# Editing an antibody against 12990_t:CDS:1

Our target is 12990_t:CDS:1 from Ambispora gerdemannii, with residues written unprefixed: MPEQSVTPSNSVYDAQHEEIDIFLESIKNKPILEQKQKLGDRLFPKVKATVKSLGMKAQASKVTIILLDTDDLRELAHSMNDPDRFKVKVEAAVAKIATGSIAAK

Our starting antibody Fv has heavy (H:) and light (L:) chains, each numbered sequentially: VH: QVQLQQSGAELSKPGASVKMSCKASGYTFTEYDMHWIKQRPGQGLEWIGYIYPGQGITEYNQNFKDKATLTADKSSSTAYMELSSLTSEDSAVYYCARESFTFDYWGQGTTLTVSS VL: DIQLTQSPSSLAVSAGDNVTMSCKSSQSLGTPFTDLTDFAWYQQKPGQSPKLLIYWGSFRYSGVPDRFTGSGSGTDFTLTISRVQVEDLAIYYCHQGDTPPTFGGGTKLEIK

Co-folded model of the target and the binder:
């Protein structure tokens, strides 16, 4: 049996982790608000998909802004490839949006 | 390159309905909300609602929930808005707009004139 | 609903001038710890659809010249245009993305 086995969990995870580290390296010397802009641009599609898949009515833009309010942008960036951890972060951000956002169902 | 191509101008009578379209190209139609915005002369911009084509989720401004119906056809990457029970107050330019962080791409607008 | 009040409603300036226009929100916008807000500025030239200039209160959209600067937080937001050019003739709208999203009434900029 020819062996060209890609073990998707480990090799895919390592490549995703390295890709995020390359991104973080590319922005590390920029002012903090520019780092947040660049990370926010990457976060937004994932936030949108997560909010919609969970049936939440929260606005992805506002959720993304709240996620960026952190002292640890590295941990936030890596959370994009950890679906369970990212879901928890999105849920917490949605909970911080008081009344006045798109109503949750 | 992202483009939103809206259907042509409409002339309608009071009490009728009209359905206008917004054809999207240059991006994955199902991944972004499509919004509709009304612009009357002298009254600025007014948000109508959105559709998320990937799941058919809609949300409406309370002022338009009995006026507008938003639909989408994923196979043609086209969003639609139907306006019912037309009055002269519905005479306006109507825009579709894609939402990323905010409305980053807008259609060219569809002018609706409601006259007897 | 959050009301956005723009001032002035119109102004006329000479090319090369610096201009500032204001947008005031009826409720505080933003997060507790940053100036990032779901707040945007749009430019609408005569006969055209609106175009995005500024998002998150202060970030220029791709391709927007750096003479356009958004600033402010809370209830008070400002768009500044340095060295105004003839092609900047437009109506400028502020926008907040809370629910429902709302727009200001616009500031019309004319170039003498």
């Amino acid at each position: 049996m020819p062996e060209q086995s890609v073990t998707p969990s480990n090799s895919v995870y390592d490549a995703q982790h390295e890709e995020i580290d390359i991104f973080l390296e590319s922005i590390k010397n920029k002012p903090i608000l520019e780092q947040k802009q660049k990370l926010g641009d990457r976060l937004f599609p994932k936030v949108k998909a997560t909010v919609k898949s969970l049936g939440m009515k929260a606005q992805a833009s506002k959720v993304t802004i709240i996620l960026l309010d952190t002292d640890d942008l590295r941990e936030l960036a890596h959370s994009m490839n950890d679906p369970d951890r990212f879901k928890v972060k999105v849920e917490a951000a949605v909970a911080k949006i008081a009344t006045g956002s798109i109503a949750a169902k | 390159q992202v483009q939103l191509q809206q259907s042509g101008a409409e002339l309608s009578k009071p009490g009728a309905s009209v359905k206008m379209s917004c054809k999207a190209s240059g991006y994955t139609f199902t991944e972004y909300d499509m919004h509709w915005i009304k612009q009357r002369p002298g009254q600025g911009l007014e948000w109508i609602g959105y559709i998320y084509p990937g799941q058919g989720i809609t949300e409406y401004n309370q002022n338009f929930k009995d006026k507008a119906t938003l639909t989408a056809d994923k196979s043609s990457s086209t969003a639609y808005m139907e306006l019912s029970s037309l009055t002269s107050e519905d005479s306006a330019v109507y825009y579709c707009a894609r939402e990323s962080f905010t409305f980053d791409y807008w259609g060219q607008g569809t002018t609706l004139t409601v006259s007897s | 609903d959050i009301q956005l009040t723009q001032s002035p409603s119109s102004l006329a300036v000479s090319a090369g001038d610096n201009v500032t226009m204001s947008c005031k929100s009826s409720q505080s916008l933003g997060t507790p710890f940053t100036d990032l807000t779901d707040f945007a500025w749009y430019q609408q030239k005569p006969g055209q659809s609106p175009k995005l200039l500024i998002y998150w209160g202060s970030f220029r959209y791709s391709g927007v010249p750096d003479r356009f600067t958004g600033s402010g937080s809370g209830t008070d937001f400002t768009l500044t245009i340095s060295r105004v050019q003839v092609e900047d003739l437009a109506i400028y709208y502020c926008h907040q993305g809370d629910t429902p999203p709302t727009f200001g009434g616009g500031t019309k900029l004319e170039i003498k």

Every structure and binding outcome here comes from computation, not measurement.

## H:Y52V + L:W56R

We begin with two aromatics. H:Y52, in CDR-H2, rests against K52. L:W56, in CDR-L2, covers G40, T64, I65 and L68 and hydrogen-bonds to S61.

In this model, the pair appears to leave the binder far worse at binding. No reliable pose emerges. Losing two broad rings probably costs packing, though we cannot divide the blame.

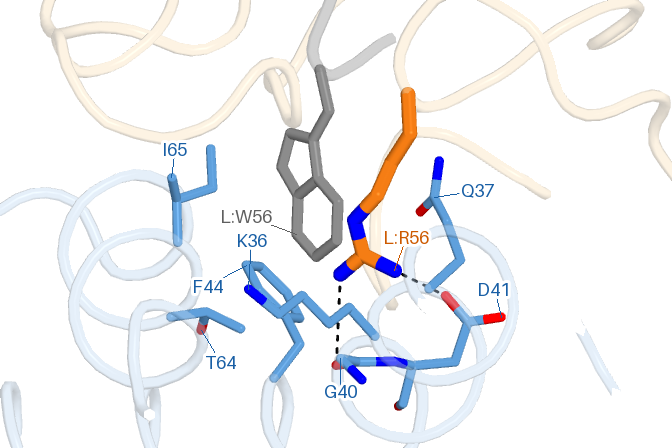
L:W56R near G40, T64 and I65, with the old side chain gray, the new one orange and target residues blue. Here and below, any dashes link polar atoms that lie close in one sampled model; the text follows the consensus of the predictions, so the two can differ.

## H:D33S + L:T31V + L:P32T

H:D33, in CDR-H1, forms salt bridges with K48 and K52. In CDR-L1, L:T31 touches I66 and L:P32 grazes D69.

With these swaps, predicted binding gets much worse, and the pose is uncertain. Serine cannot balance the lysines' charge, and removing proline may loosen the light-chain loop.

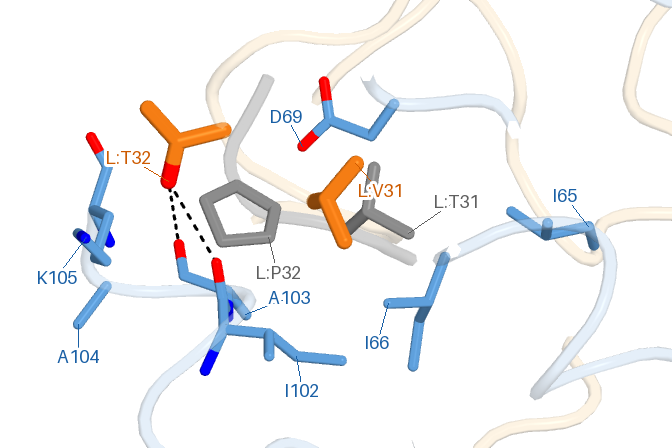
L:T31V + L:P32T near I65, I66 and D69.

## H:E99F + L:D98S

Each CDR3 supplies a salt bridge: H:E99 to K48, and L:D98 to K62.

This mutant is predicted to associate far less readily than the template, our best design so far. It finds no convincing pose, plausibly because two lysines lose acidic partners at once.

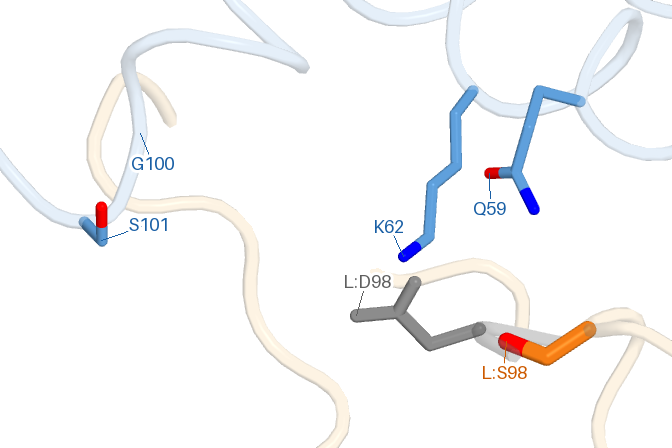
L:D98S near Q59 and K62.

## L:T99S

L:T99, in CDR-L3, only brushes Q59.

Predicted engagement persists essentially unchanged, so we keep the template. Serine brushes Q59 and A104, suggesting that threonine's extra methyl group contributes little.

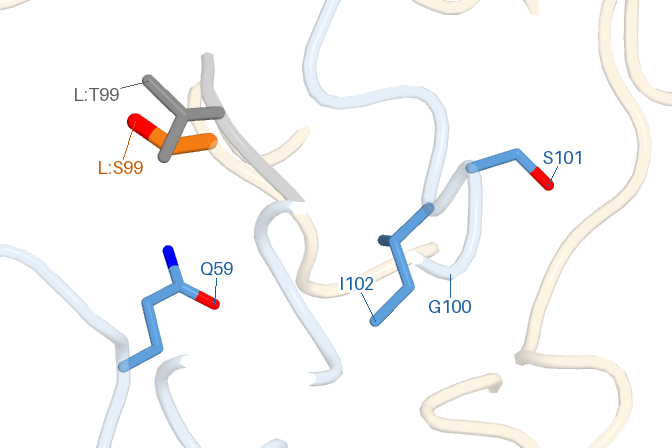
L:T99S near Q59 and G100.

## H:D33I + L:F33Y

We return to H:D33, the partner of K48 and K52, along with L:F33, which leans on D69 from CDR-L1.

The modelled binder comes out far worse at binding, with no dependable pose. Both mutants that remove the H:D33 charge fare badly, which implicates it, although each carries other swaps.

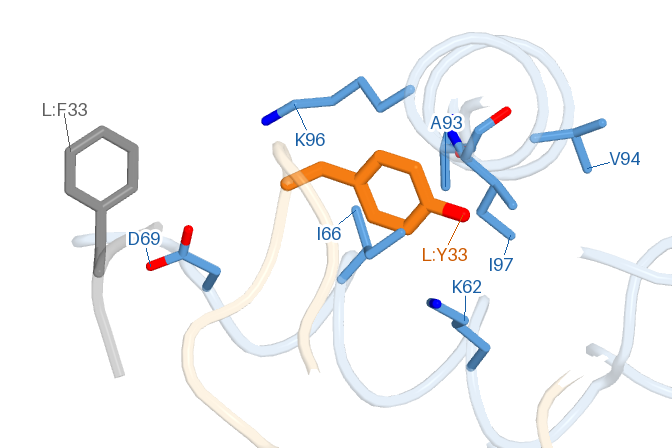
L:F33Y near I66 and D69, with the variant laid onto the earlier design's pose.

## H:S100M

H:S100, in CDR-H3, barely reaches F44.

Now, when it comes to H:S100M, predicted binding gets better, and this becomes the template. Methionine lies against D41 and F44, and H:E99 also meets F44, though some contacts elsewhere lapse. A longer, flexible, nonpolar side chain probably covers helix surface that serine leaves exposed.

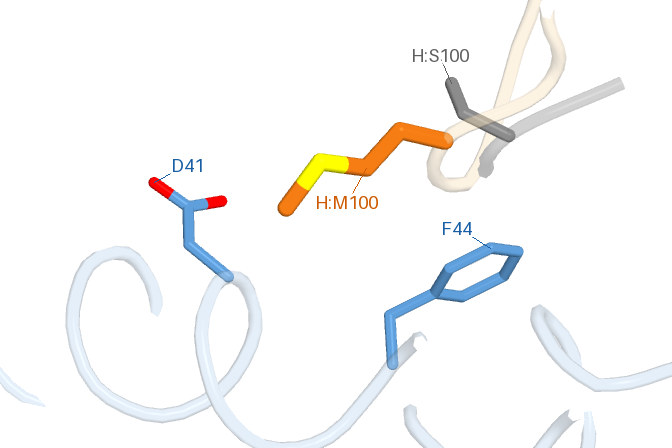
H:S100M beside D41 and F44.

## H:Y50I + H:Y52S + H:E99R

In CDR-H2, H:Y50 hydrogen-bonds to K52, while H:Y52 lies along K48 and K52. H:E99 touches F44 and pairs with K48.

We predict that this mutant associates far less readily than the template. Its placement is unreliable. Arginine may repel K48, while the smaller residues probably withdraw support from both lysines.

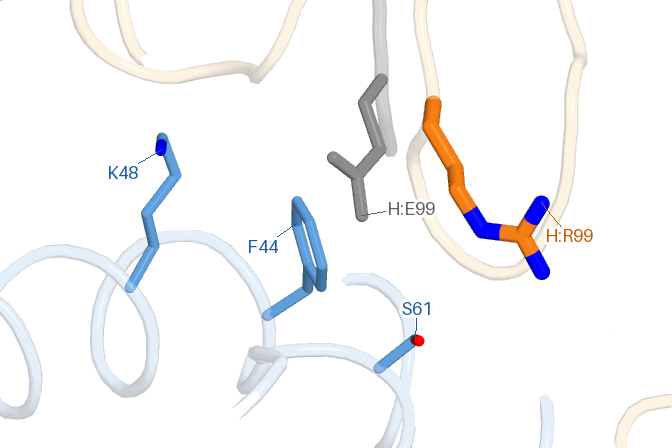
H:E99R near F44 and K48.

## L:L36F

L:L36, in CDR-L1, sits against I65.

Computed engagement intensifies, and we carry the swap forward. Phenylalanine touches both L33 and I65, and L:T31 now reaches I65 too. The larger ring seems well suited to spanning these hydrophobic helix residues.

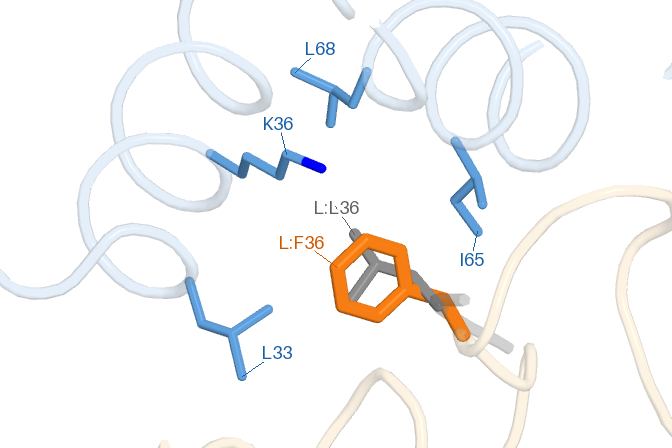
L:L36F among L33, K36, I65 and L68.

## H:F101N + L:F59L

H:F101, in CDR-H3, contacts G40, F44, S61 and T64. L:F59, in CDR-L2, rests on L33 and Q37.

In this model, the pair appears to improve binding, giving us a new template. Asparagine keeps the F44 contact and hydrogen-bonds to D41, while its backbone bonds to S61. Leucine retains only Q37, and L:D35 picks up L33. An amide may suit this partly polar patch, but neither swap is tested alone.

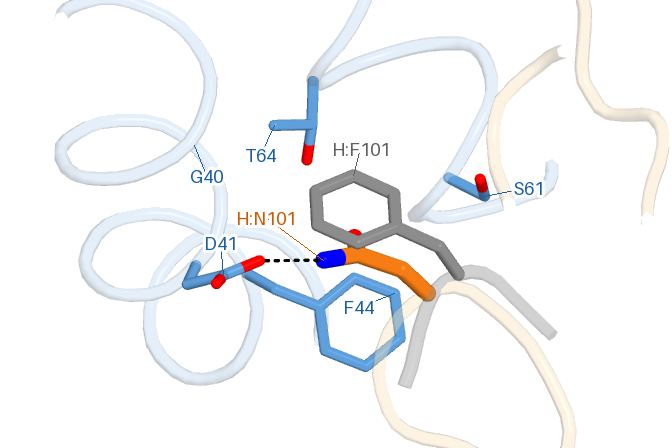
H:F101N among G40, D41, F44 and S61.

## H:M34I + H:Q55D + L:D38M

H:M34, in CDR-H1, has no lasting target contact. H:Q55, in CDR-H2, touches K52, and L:D38, in CDR-L1, hydrogen-bonds to S61.

Predicted binding gets better, and all three swaps join the template. H:D55 forms a salt bridge with K52, which loses its bonds to H:D33 and H:Y50. L:M38 settles against S61 and K62, while H:I34 still makes no steady contact. H:N101 adds hydrogen bonds to S61 and the G40 backbone. Charge pairing, packing or both could explain the gain.

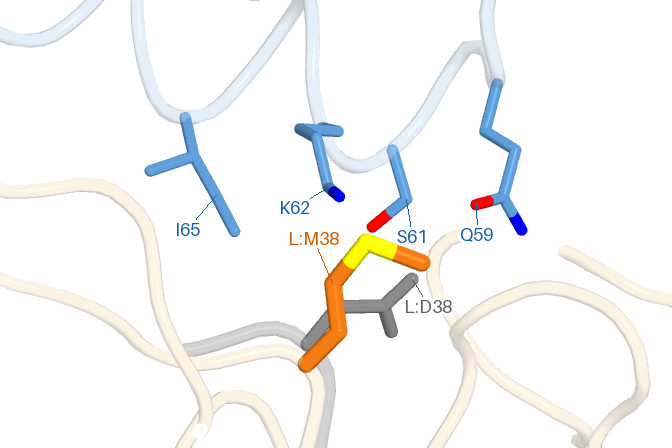
L:D38M near S61, K62 and I65.

## H:Y52K + H:N101Y

H:Y52 lies along K48 and K52. H:N101 touches F44 and hydrogen-bonds to G40, D41 and S61.

The mutant is expected to associate far less readily than the template, and no trustworthy pose appears. The new lysine may repel the target's lysines. Tyrosine cannot reproduce the amide's bonding, but bulk alone is a doubtful explanation, since phenylalanine fitted here earlier.

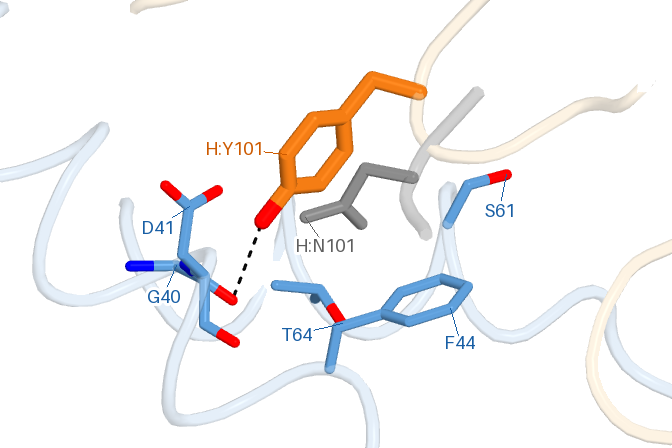
H:N101Y near G40, D41, F44 and S61.

## H:D55S + L:F36V + L:R60A

H:D55 pairs with K52, and L:F36 spans L33, K36 and I65. L:R60, in CDR-L2, bonds to Q37 through its backbone.

Modelled engagement wanes sharply. Serine and alanine hold no steady contacts, and valine only skims L33 and I65. The L:D35 salt bridge to K36 and the L:W56 bond to S61 also disappear. Shortening three side chains probably weakens several anchors together.

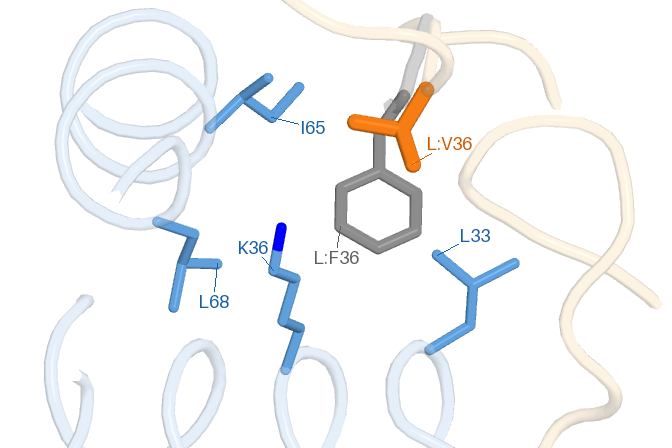
L:F36V near L33, K36 and I65.

## L:F36R

Here we change only L:F36, the ring against L33, K36 and I65.

The swap appears to leave the modelled binder worse at binding. Arginine still reaches L33 and I65 but loses K36, and neighboring loop contacts shift. Its positive charge probably sits poorly on a hydrophobic patch bordered by lysine.

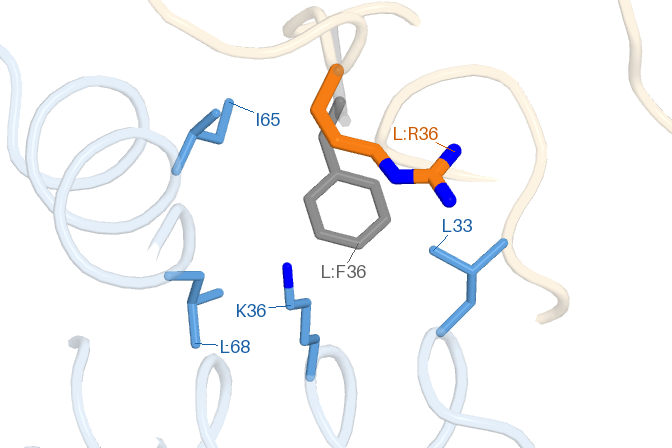
L:F36R near L33, K36 and I65.

## H:Y52N + L:D35T

H:Y52 supports K48 and K52. L:D35, in CDR-L1, touches L33 and forms a salt bridge with K36.

For this pair, predicted binding gets worse. Asparagine scarcely reaches K48, and threonine makes no stable contact. Either loss could matter: the ring along the lysines' hydrocarbon stems, or the charge beside K36.

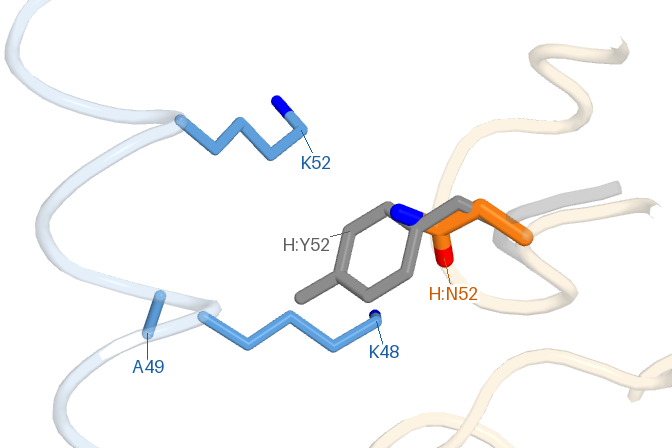
H:Y52N near K48, A49 and K52.

## L:F33I

In the current template, L:F33 only grazes D69.

This mutant is predicted to associate about as readily as the template, which we retain. Isoleucine also grazes D69, so this peripheral position seems not to need a ring.

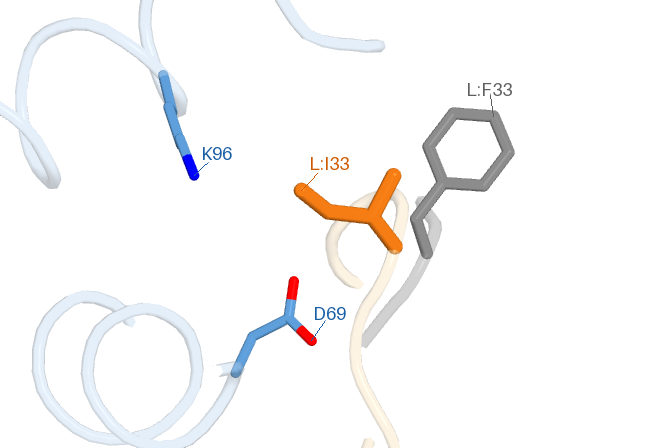
L:F33I near D69 and K96.

## What the target wants

Our best design combines H:M34I + H:Q55D + H:S100M + H:F101N + L:L36F + L:D38M + L:F59L. It has a confidently modelled interface and far better predicted binding than the start.

Its sequence is: VH: QVQLQQSGAELSKPGASVKMSCKASGYTFTEYDIHWIKQRPGQGLEWIGYIYPGDGITEYNQNFKDKATLTADKSSSTAYMELSSLTSEDSAVYYCAREMNTFDYWGQGTTLTVSS VL: DIQLTQSPSSLAVSAGDNVTMSCKSSQSLGTPFTDFTMFAWYQQKPGQSPKLLIYWGSLRYSGVPDRFTGSGSGTDFTLTISRVQVEDLAIYYCHQGDTPPTFGGGTKLEIK

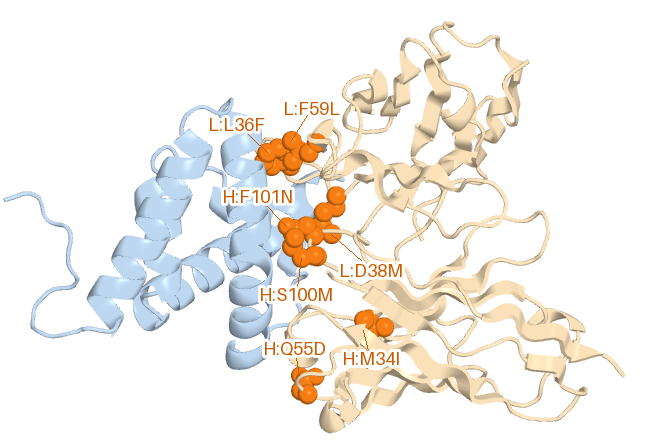
The whole final complex, with the target pale blue, the binder pale orange and side chains that differ from the start as orange spheres.

The predictions favor acids facing the target's lysines: H:D33 at K48, H:D55 at K52, L:D35 at K36 and L:D98 at K62. They also favor keeping H:E99, although it ends up packing against F44 without its earlier salt bridge.

They favor substantial nonpolar side chains on the helices. The clearest evidence is for methionine at H:100, against D41 and F44, and phenylalanine at L:36, across L33 and I65, because each is tested alone. Support for the rings of H:Y52 and L:W56, the packing of L:M38 and the hydrogen-bonding amide of H:N101 comes from combined swaps and is less certain.

The peripheral positions L:33 and L:99 appear to tolerate modest changes. The predictions argue against removing the acids, shrinking the contacting rings at H:52, L:36 and L:56, or placing positive charge beside this target's lysines.